Biochemist: The target is an N-acetyltransferase from Haloglomus: MPGPVFLETERLELRTVEEEDADLVQEGRMNPEIRRYITSFRAPRSHAAVAEEVPADDGVHLFVVPRAGEHGGRSVGRAALDHVDETDGWANISFWLFPEAQGSGYATEAAAHLVAFGFRERGLRRITANAVAPNEGSIAVLGRLGFTHEGTQREKTMVDGEYVDLELYGLLRREWPGVDAVLDID

The starting minibinder is: GKKAYEFRFSELKDMRAFAGALRAIFDALADEYEGHVFQDVEKDEDGNSVYVVRWTVRRLDDDR

In silico complex, binder last:
Amino acid sequence: MPGPVFLETERLELRTVEEEDADLVQEGRMNPEIRRYITSFRAPRSHAAVAEEVPADDGVHLFVVPRAGEHGGRSVGRAALDHVDETDGWANISFWLFPEAQGSGYATEAAAHLVAFGFRERGLRRITANAVAPNEGSIAVLGRLGFTHEGTQREKTMVDGEYVDLELYGLLRREWPGVDAVLDID
Amino acid sequence: GKKAYEFRFSELKDMRAFAGALRAIFDALADEYEGHVFQDVEKDEDGNSVYVVRWTVRRLDDDR
């Protein structure tokens, strides 16, 4: 079961990843639709290897748990700030949801609050993200959050047997309009 | 919600070019205006991707 609530949003609890949650972490890593776009998930990991890395010591790693509805009380994915550079004040954001929970705005809502936390409470000045070019869902989320496309690493990785581009994004603290502005834009 | 302007594109590269130009304009006008640029990907009735730029802008003298 996910740990205590760390951040709250309108519809979500963002809950800590606890030592006993290795099965939940492994479930995401093993899902073919998720690892299709997350190349670090393609190396198989034993349960013992995953358990050894949980909880992570670096960054902020949270389960996405809706309060109510079809998925209420269950983790539907993860959001994280990782690769934190304390000297230069930046981190990377990543997120994924199980396919059955996509399409309800949960990733955007979770990531918006995690961005706000990173800027306000971790003192970050810049947050980065990347997405493989075929991952239109993540590209849309990053666009809704106001990220700037900063470049393309040509044919950086493989998806479904084809080399694809990796798209690079950044967001500066001075560009951040706040959670309400991001989530109310229509 | 906040009032937003939008423009729609059939190609991702055109959306990115428009959004980048708009950000540059807002950066150049930052003493007088606060602007924010957002992007989205939607599907049309035939299932084709539609690339959307949305933006907000307000004049900063409204804060005085």

How does it sit?

Structural biologist: Its second strand pairs with the target backbone at Gly143 and Arg144, while its helix reaches target Thr148, His149 and Glu167. All structures and binding outcomes here are computational estimates, and none has been measured.

Biochemist: Would dropping Arg23Asn from the panel mean missing a better binder?

Structural biologist: Arg23, on the binder's helix, hydrogen-bonds to target Thr148 and the Phe147 backbone. No, predicted binding is about the same, so the start remains the running best. The shorter asparagine only grazes Thr148, suggesting those bonds are dispensable.

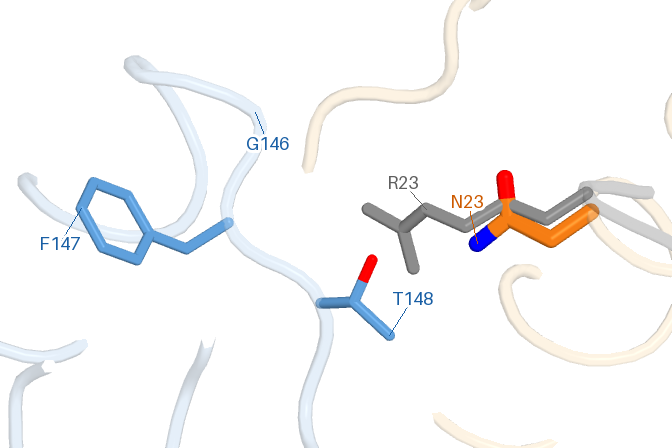
Arg23Asn, with the old side chain gray, the new one orange, and target Gly146, Phe147 and Thr148 blue. Here and below, any dashes link polar atoms that lie close in one sampled model; the description keeps to bonds found in a majority of the models.

Biochemist: What does Asp40Thr do to affinity?

Structural biologist: Asp40, on the binder's second strand, forms a salt bridge with target Arg144. Predicted affinity falls sharply, so aspartate stays. The mutant has no reliable placement, possibly because neutral threonine cannot replace the charge pairing.

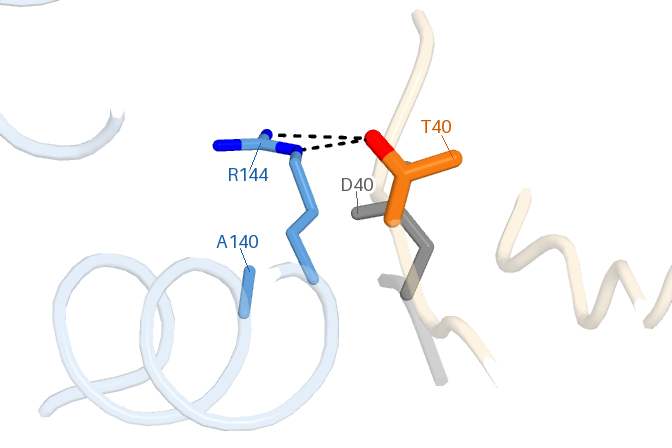
Asp40Thr beside target Ala140 and Arg144.

Biochemist: Briefly: Gln39Met and binding?

Structural biologist: Binder Gln39 makes the backbone hydrogen bonds to target Gly143 and Arg144. Predicted binding improves, and this mutant becomes the running best. Methionine keeps the same contacts. Elsewhere, binder Tyr51 gains packing against target Glu136 while the binder's helix loses some hydrogen bonding, so the contacts offer no clear explanation.

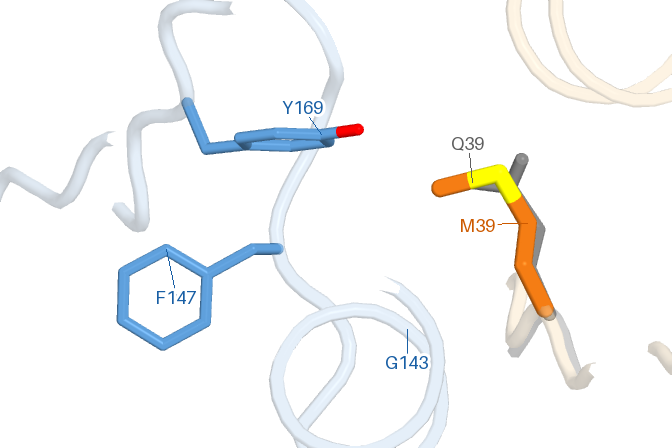
Gln39Met with target Gly143, Phe147 and Tyr169.

Biochemist: Is Leu12Arg one to keep or drop?

Structural biologist: Leu12, on the binder's helix, just brushes target Ile139. Drop it here: modelled binding is far weaker. No dependable pose emerges. The new arginine would sit one turn from binder Arg16, so the positive charges may repel.

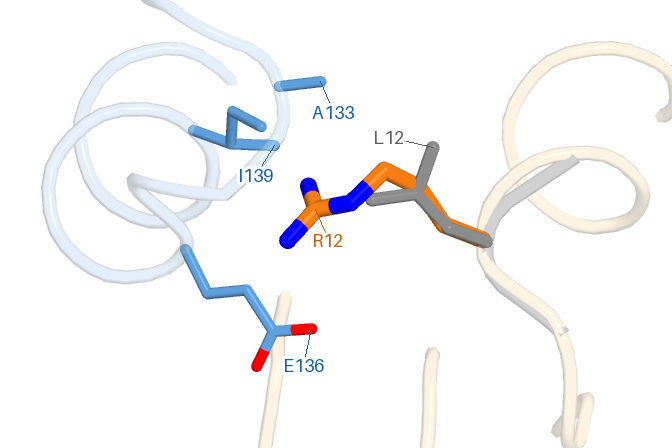
Leu12Arg laid onto the earlier design's pose, near target Ala133, Glu136 and Ile139.

Biochemist: How does Val41Met affect affinity?

Structural biologist: Val41, on the binder's second strand, rests against target Glu136 and Ala140. Expected affinity drops greatly, so valine stays. The mutant cannot be placed with confidence; perhaps methionine is too long to fit against the target helix.

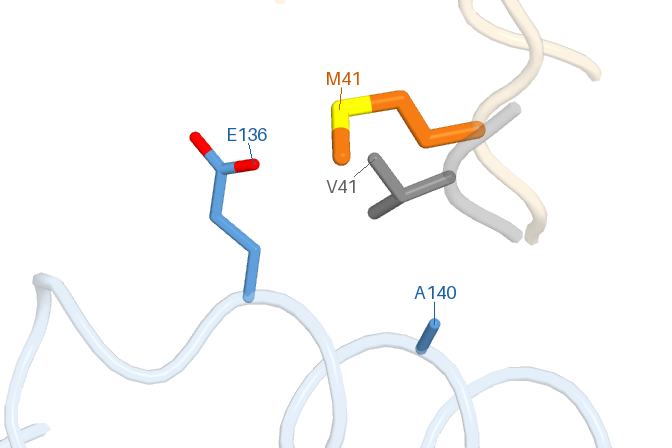
Val41Met facing target Glu136 and Ala140.

Biochemist: And Asp40Trp, in short?

Structural biologist: Binder Asp40 still pairs with target Arg144. Predicted binding is badly impaired, and the change is discarded. There is no trustworthy pose, but small threonine and bulky tryptophan both fare poorly, which points to the lost negative charge more than to size.

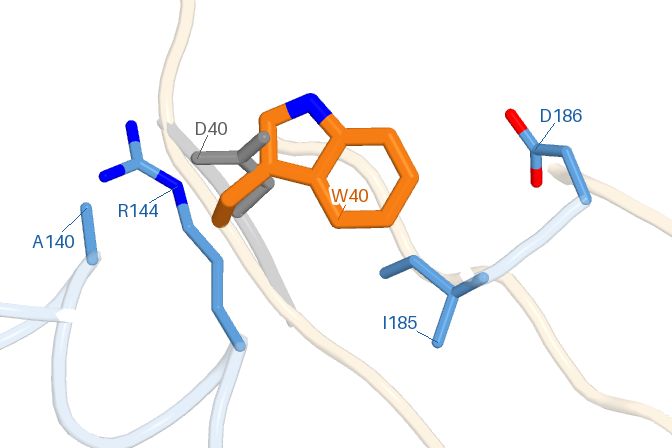
Asp40Trp laid onto the earlier design's pose, near target Ala140, Arg144, Ile185 and Asp186.

Biochemist: Would skipping Phe38Leu cost us a better binder?

Structural biologist: Phe38, on the binder's second strand, lies against target Gly146 and Ile185. No, computed binding declines steeply, so phenylalanine stays. The mutant's placement is uncertain. Leucine is hydrophobic too, but may cover this patch less well than a broad, flat ring.

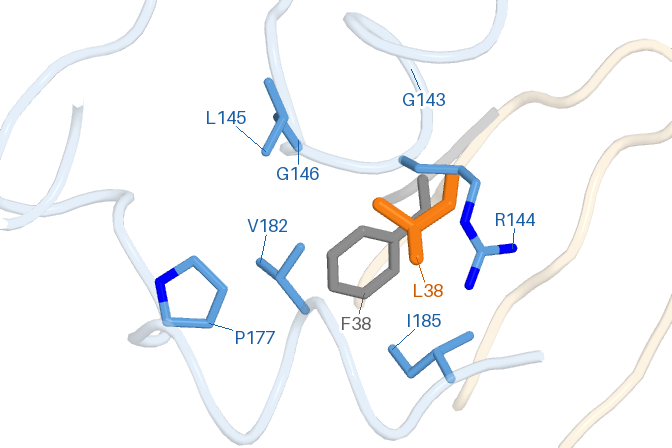
Phe38Leu among target Leu145, Gly146, Pro177, Val182 and Ile185.

Biochemist: What happens to affinity with Ile25Val?

Structural biologist: Ile25, on the binder's helix, has no lasting contact with the target. Predicted affinity hardly moves, and isoleucine stays. Valine makes none either, and the binder appears to tolerate losing a methyl group here.

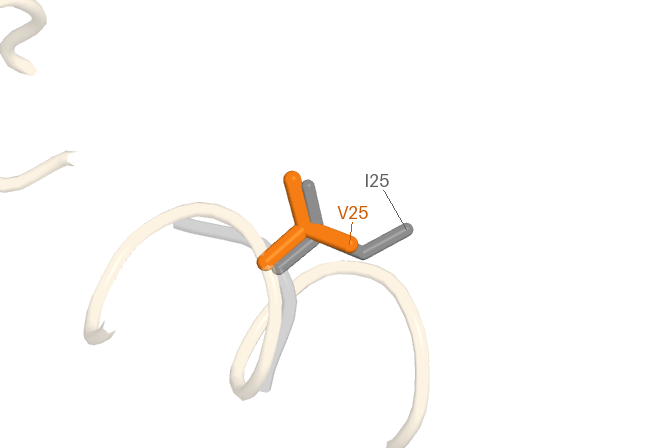
Ile25Val, with no target residue close enough to draw.

Biochemist: Briefly: Trp55Phe?

Structural biologist: Trp55, on the binder's third strand, also lacks a consistent target partner. There is little predicted effect, so the running best stands. The smaller ring likewise stays off the interface, which probably explains that.

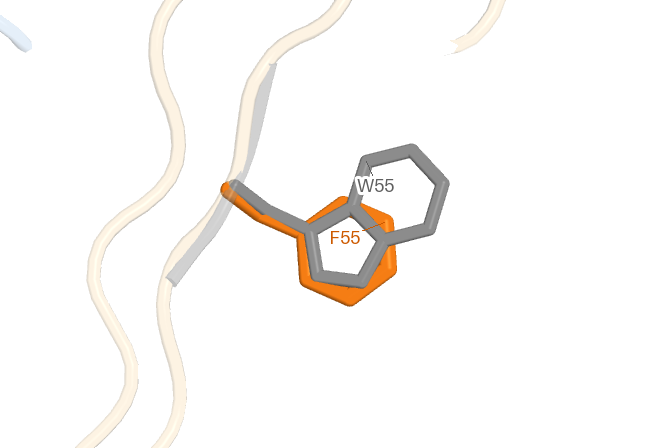
Trp55Phe, with no target residue within drawing range.

Biochemist: Should Phe38His stay on the panel or go?

Structural biologist: This replaces the binder ring that touches target Gly146 and Ile185. It should go: predicted binding is much poorer, and no convincing pose emerges. Histidine is aromatic but smaller and more polar. Taken with leucine, it suggests this site needs both phenylalanine's shape and its hydrophobicity.

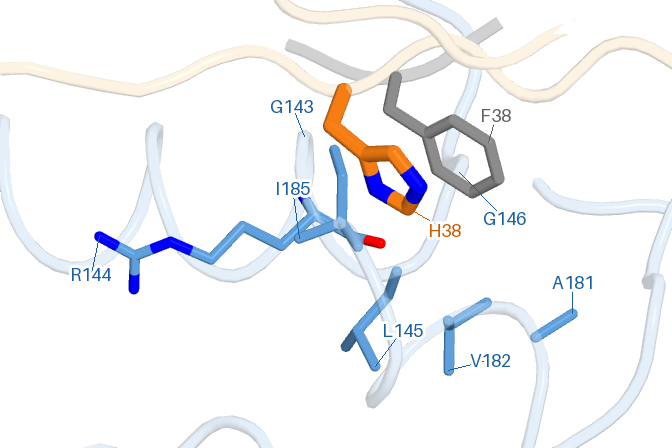
Phe38His among target Leu145, Gly146, Val182 and Ile185.

Biochemist: What does Arg16Tyr do to affinity?

Structural biologist: Arg16, on the binder's helix, leans on target His149 and forms a salt bridge with Glu167. Predicted affinity rises greatly, making this the running best. Tyrosine nestles against target His149, Glu167 and Tyr169, and hydrogen-bonds to Tyr169. A rigid ring with a polar tip seems to suit this strand surface better than a flexible charged chain.

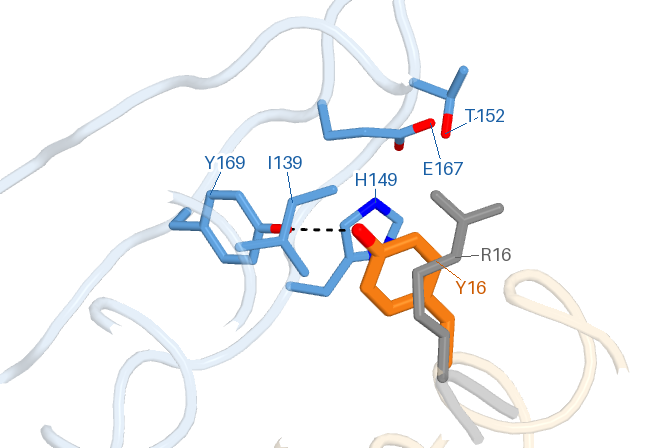
Arg16Tyr with target His149, Glu167 and Tyr169.

Biochemist: And binding with Leu12Arg on this background?

Structural biologist: Binder Leu12 now sits against target Ile139. Modelled binding is about level, so the change is not adopted. Arginine touches target Ile139 and Ala133, hydrogen-bonds to the Ala133 backbone and forms a salt bridge with Glu167. Its earlier penalty is gone, plausibly because binder Arg16 no longer repels it or competes for that glutamate.

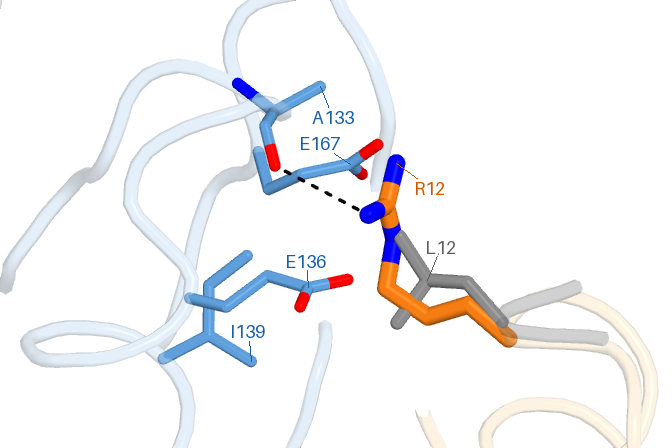
Leu12Arg with target Ala133, Glu136, Ile139 and Glu167.

Biochemist: Would leaving out Met39His mean missing a better binder?

Structural biologist: Binder Met39 pairs through its backbone with target Gly143 and Arg144. No, expected binding is similar, and methionine stays. Histidine preserves the pairing, adds hydrogen bonds to the target backbone at Ile139 and Gly143, and touches Tyr169. Meanwhile, binder Asp27 loses its salt bridge to target Arg174, which might offset those gains.

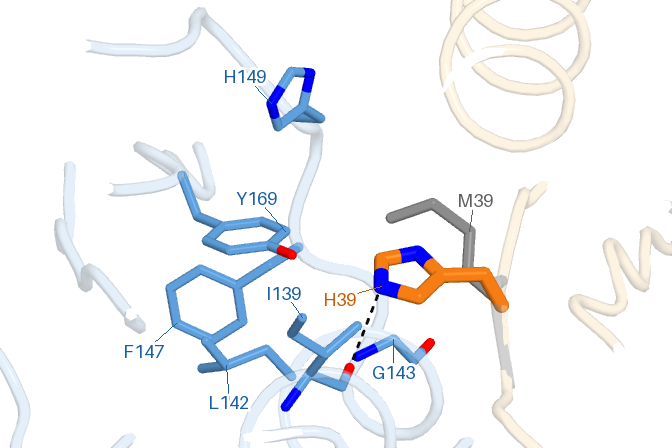
Met39His with target Ile139, Gly143 and Tyr169.

Biochemist: How does affinity respond to Lys3Arg?

Structural biologist: Lys3, in the binder's N-terminal loop, has no persistent target contact. Computed affinity is essentially unchanged, so lysine stays. Arginine keeps the charge and finds no partner either, so the swap probably matters little to the interface.

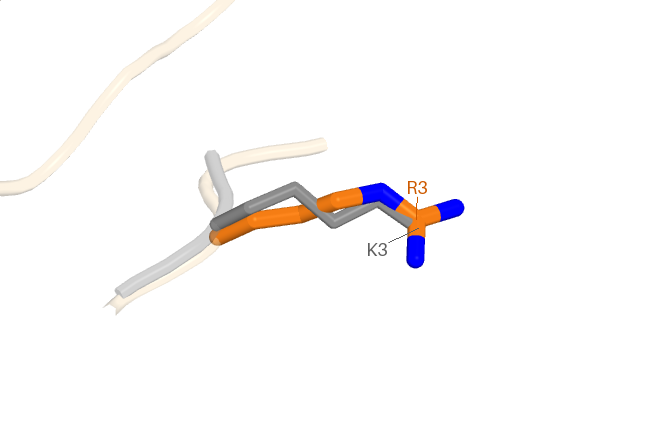
Lys3Arg, with no target residue near enough to show.

Biochemist: Briefly: Leu12Arg/Arg23Lys/Arg54Tyr and binding?

Structural biologist: Binder Leu12 touches target Ile139, binder Arg23 now only skims target Thr148 and Glu175, and Arg54, on the binder's third strand, has no stable partner. Predicted binding improves, and all three changes enter the running best.

Arg12 meets target Ala133 and forms a salt bridge with Glu167. Lys23 lies against target Thr148 and pairs with Glu175. Tyr54 covers target Ile185, joined by binder Phe38 and Thr56. Matched charges and added hydrophobic packing may both help, but no single change can take the credit, and Leu12Arg alone makes little difference.

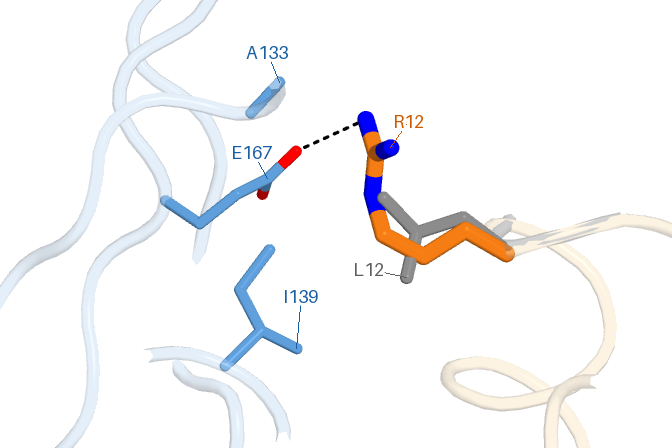
Leu12Arg from the combined mutant, with target Ala133, Ile139 and Glu167.

Biochemist: Is Tyr16Met one to keep or drop?

Structural biologist: Binder Tyr16 contacts target His149, Glu167 and Tyr169, hydrogen-bonding to the last. Drop it: predicted binding declines. Methionine still touches His149 and Tyr169 but loses the hydrogen bond and the Glu167 contact. As with arginine, a flexible chain seems a poorer match than the phenol ring.

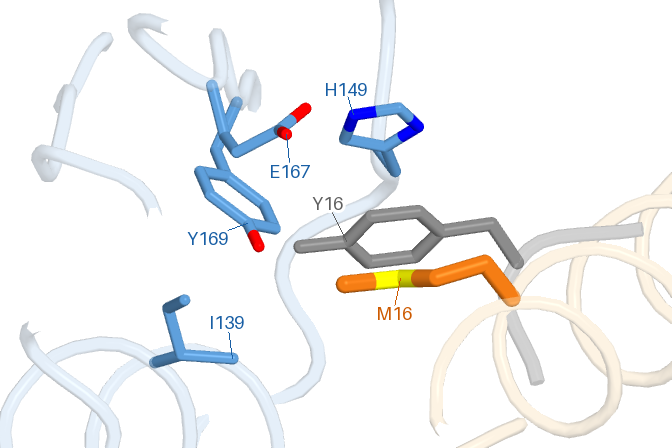
Tyr16Met with target Ile139, His149, Glu167 and Tyr169.

Biochemist: Which design is best overall?

Structural biologist: The one carrying Leu12Arg/Arg16Tyr/Arg23Lys/Gln39Met/Arg54Tyr. Its interface is confidently modelled, and it is predicted to bind far better than the start: GKKAYEFRFSERKDMYAFAGALKAIFDALADEYEGHVFMDVEKDEDGNSVYVVYWTVRRLDDDR

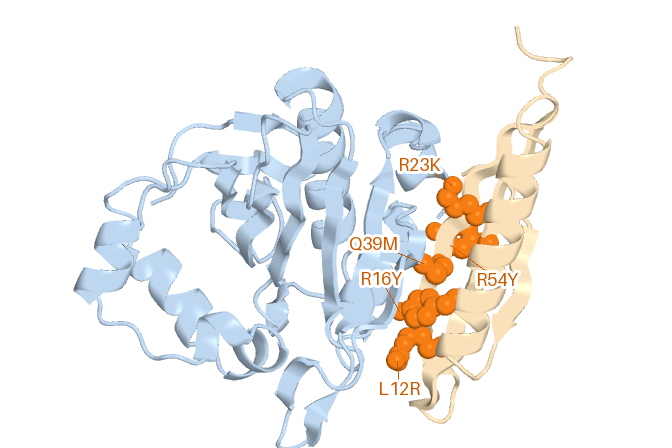
The final complex, with the target pale blue, the binder pale orange and side chains that differ from the start as orange spheres.

Biochemist: So what does this target want from a binder?

Structural biologist: The predictions favor a strand paired with target Gly143 and Arg144. Along it, the binder does best with Phe38 against the hydrophobic patch around target Ile185, methionine or histidine at 39, acidic Asp40 facing target Arg144, and compact Val41 against target Ala140. Binder Lys43, Ser49 and Tyr51 supply polar contacts to target Glu136, though no mutant tests them.

On the binder's helix, they favor Tyr16 for its packing and its hydrogen bond to target Tyr169. Positive side chains at binder positions 12 and 23, facing target glutamates, are favored as a set with Tyr54.

They argue against removing the charge at binder position 40, lengthening 41, putting a smaller or more polar residue at 38, replacing Tyr16 with a flexible chain, and placing arginines at both 12 and 16.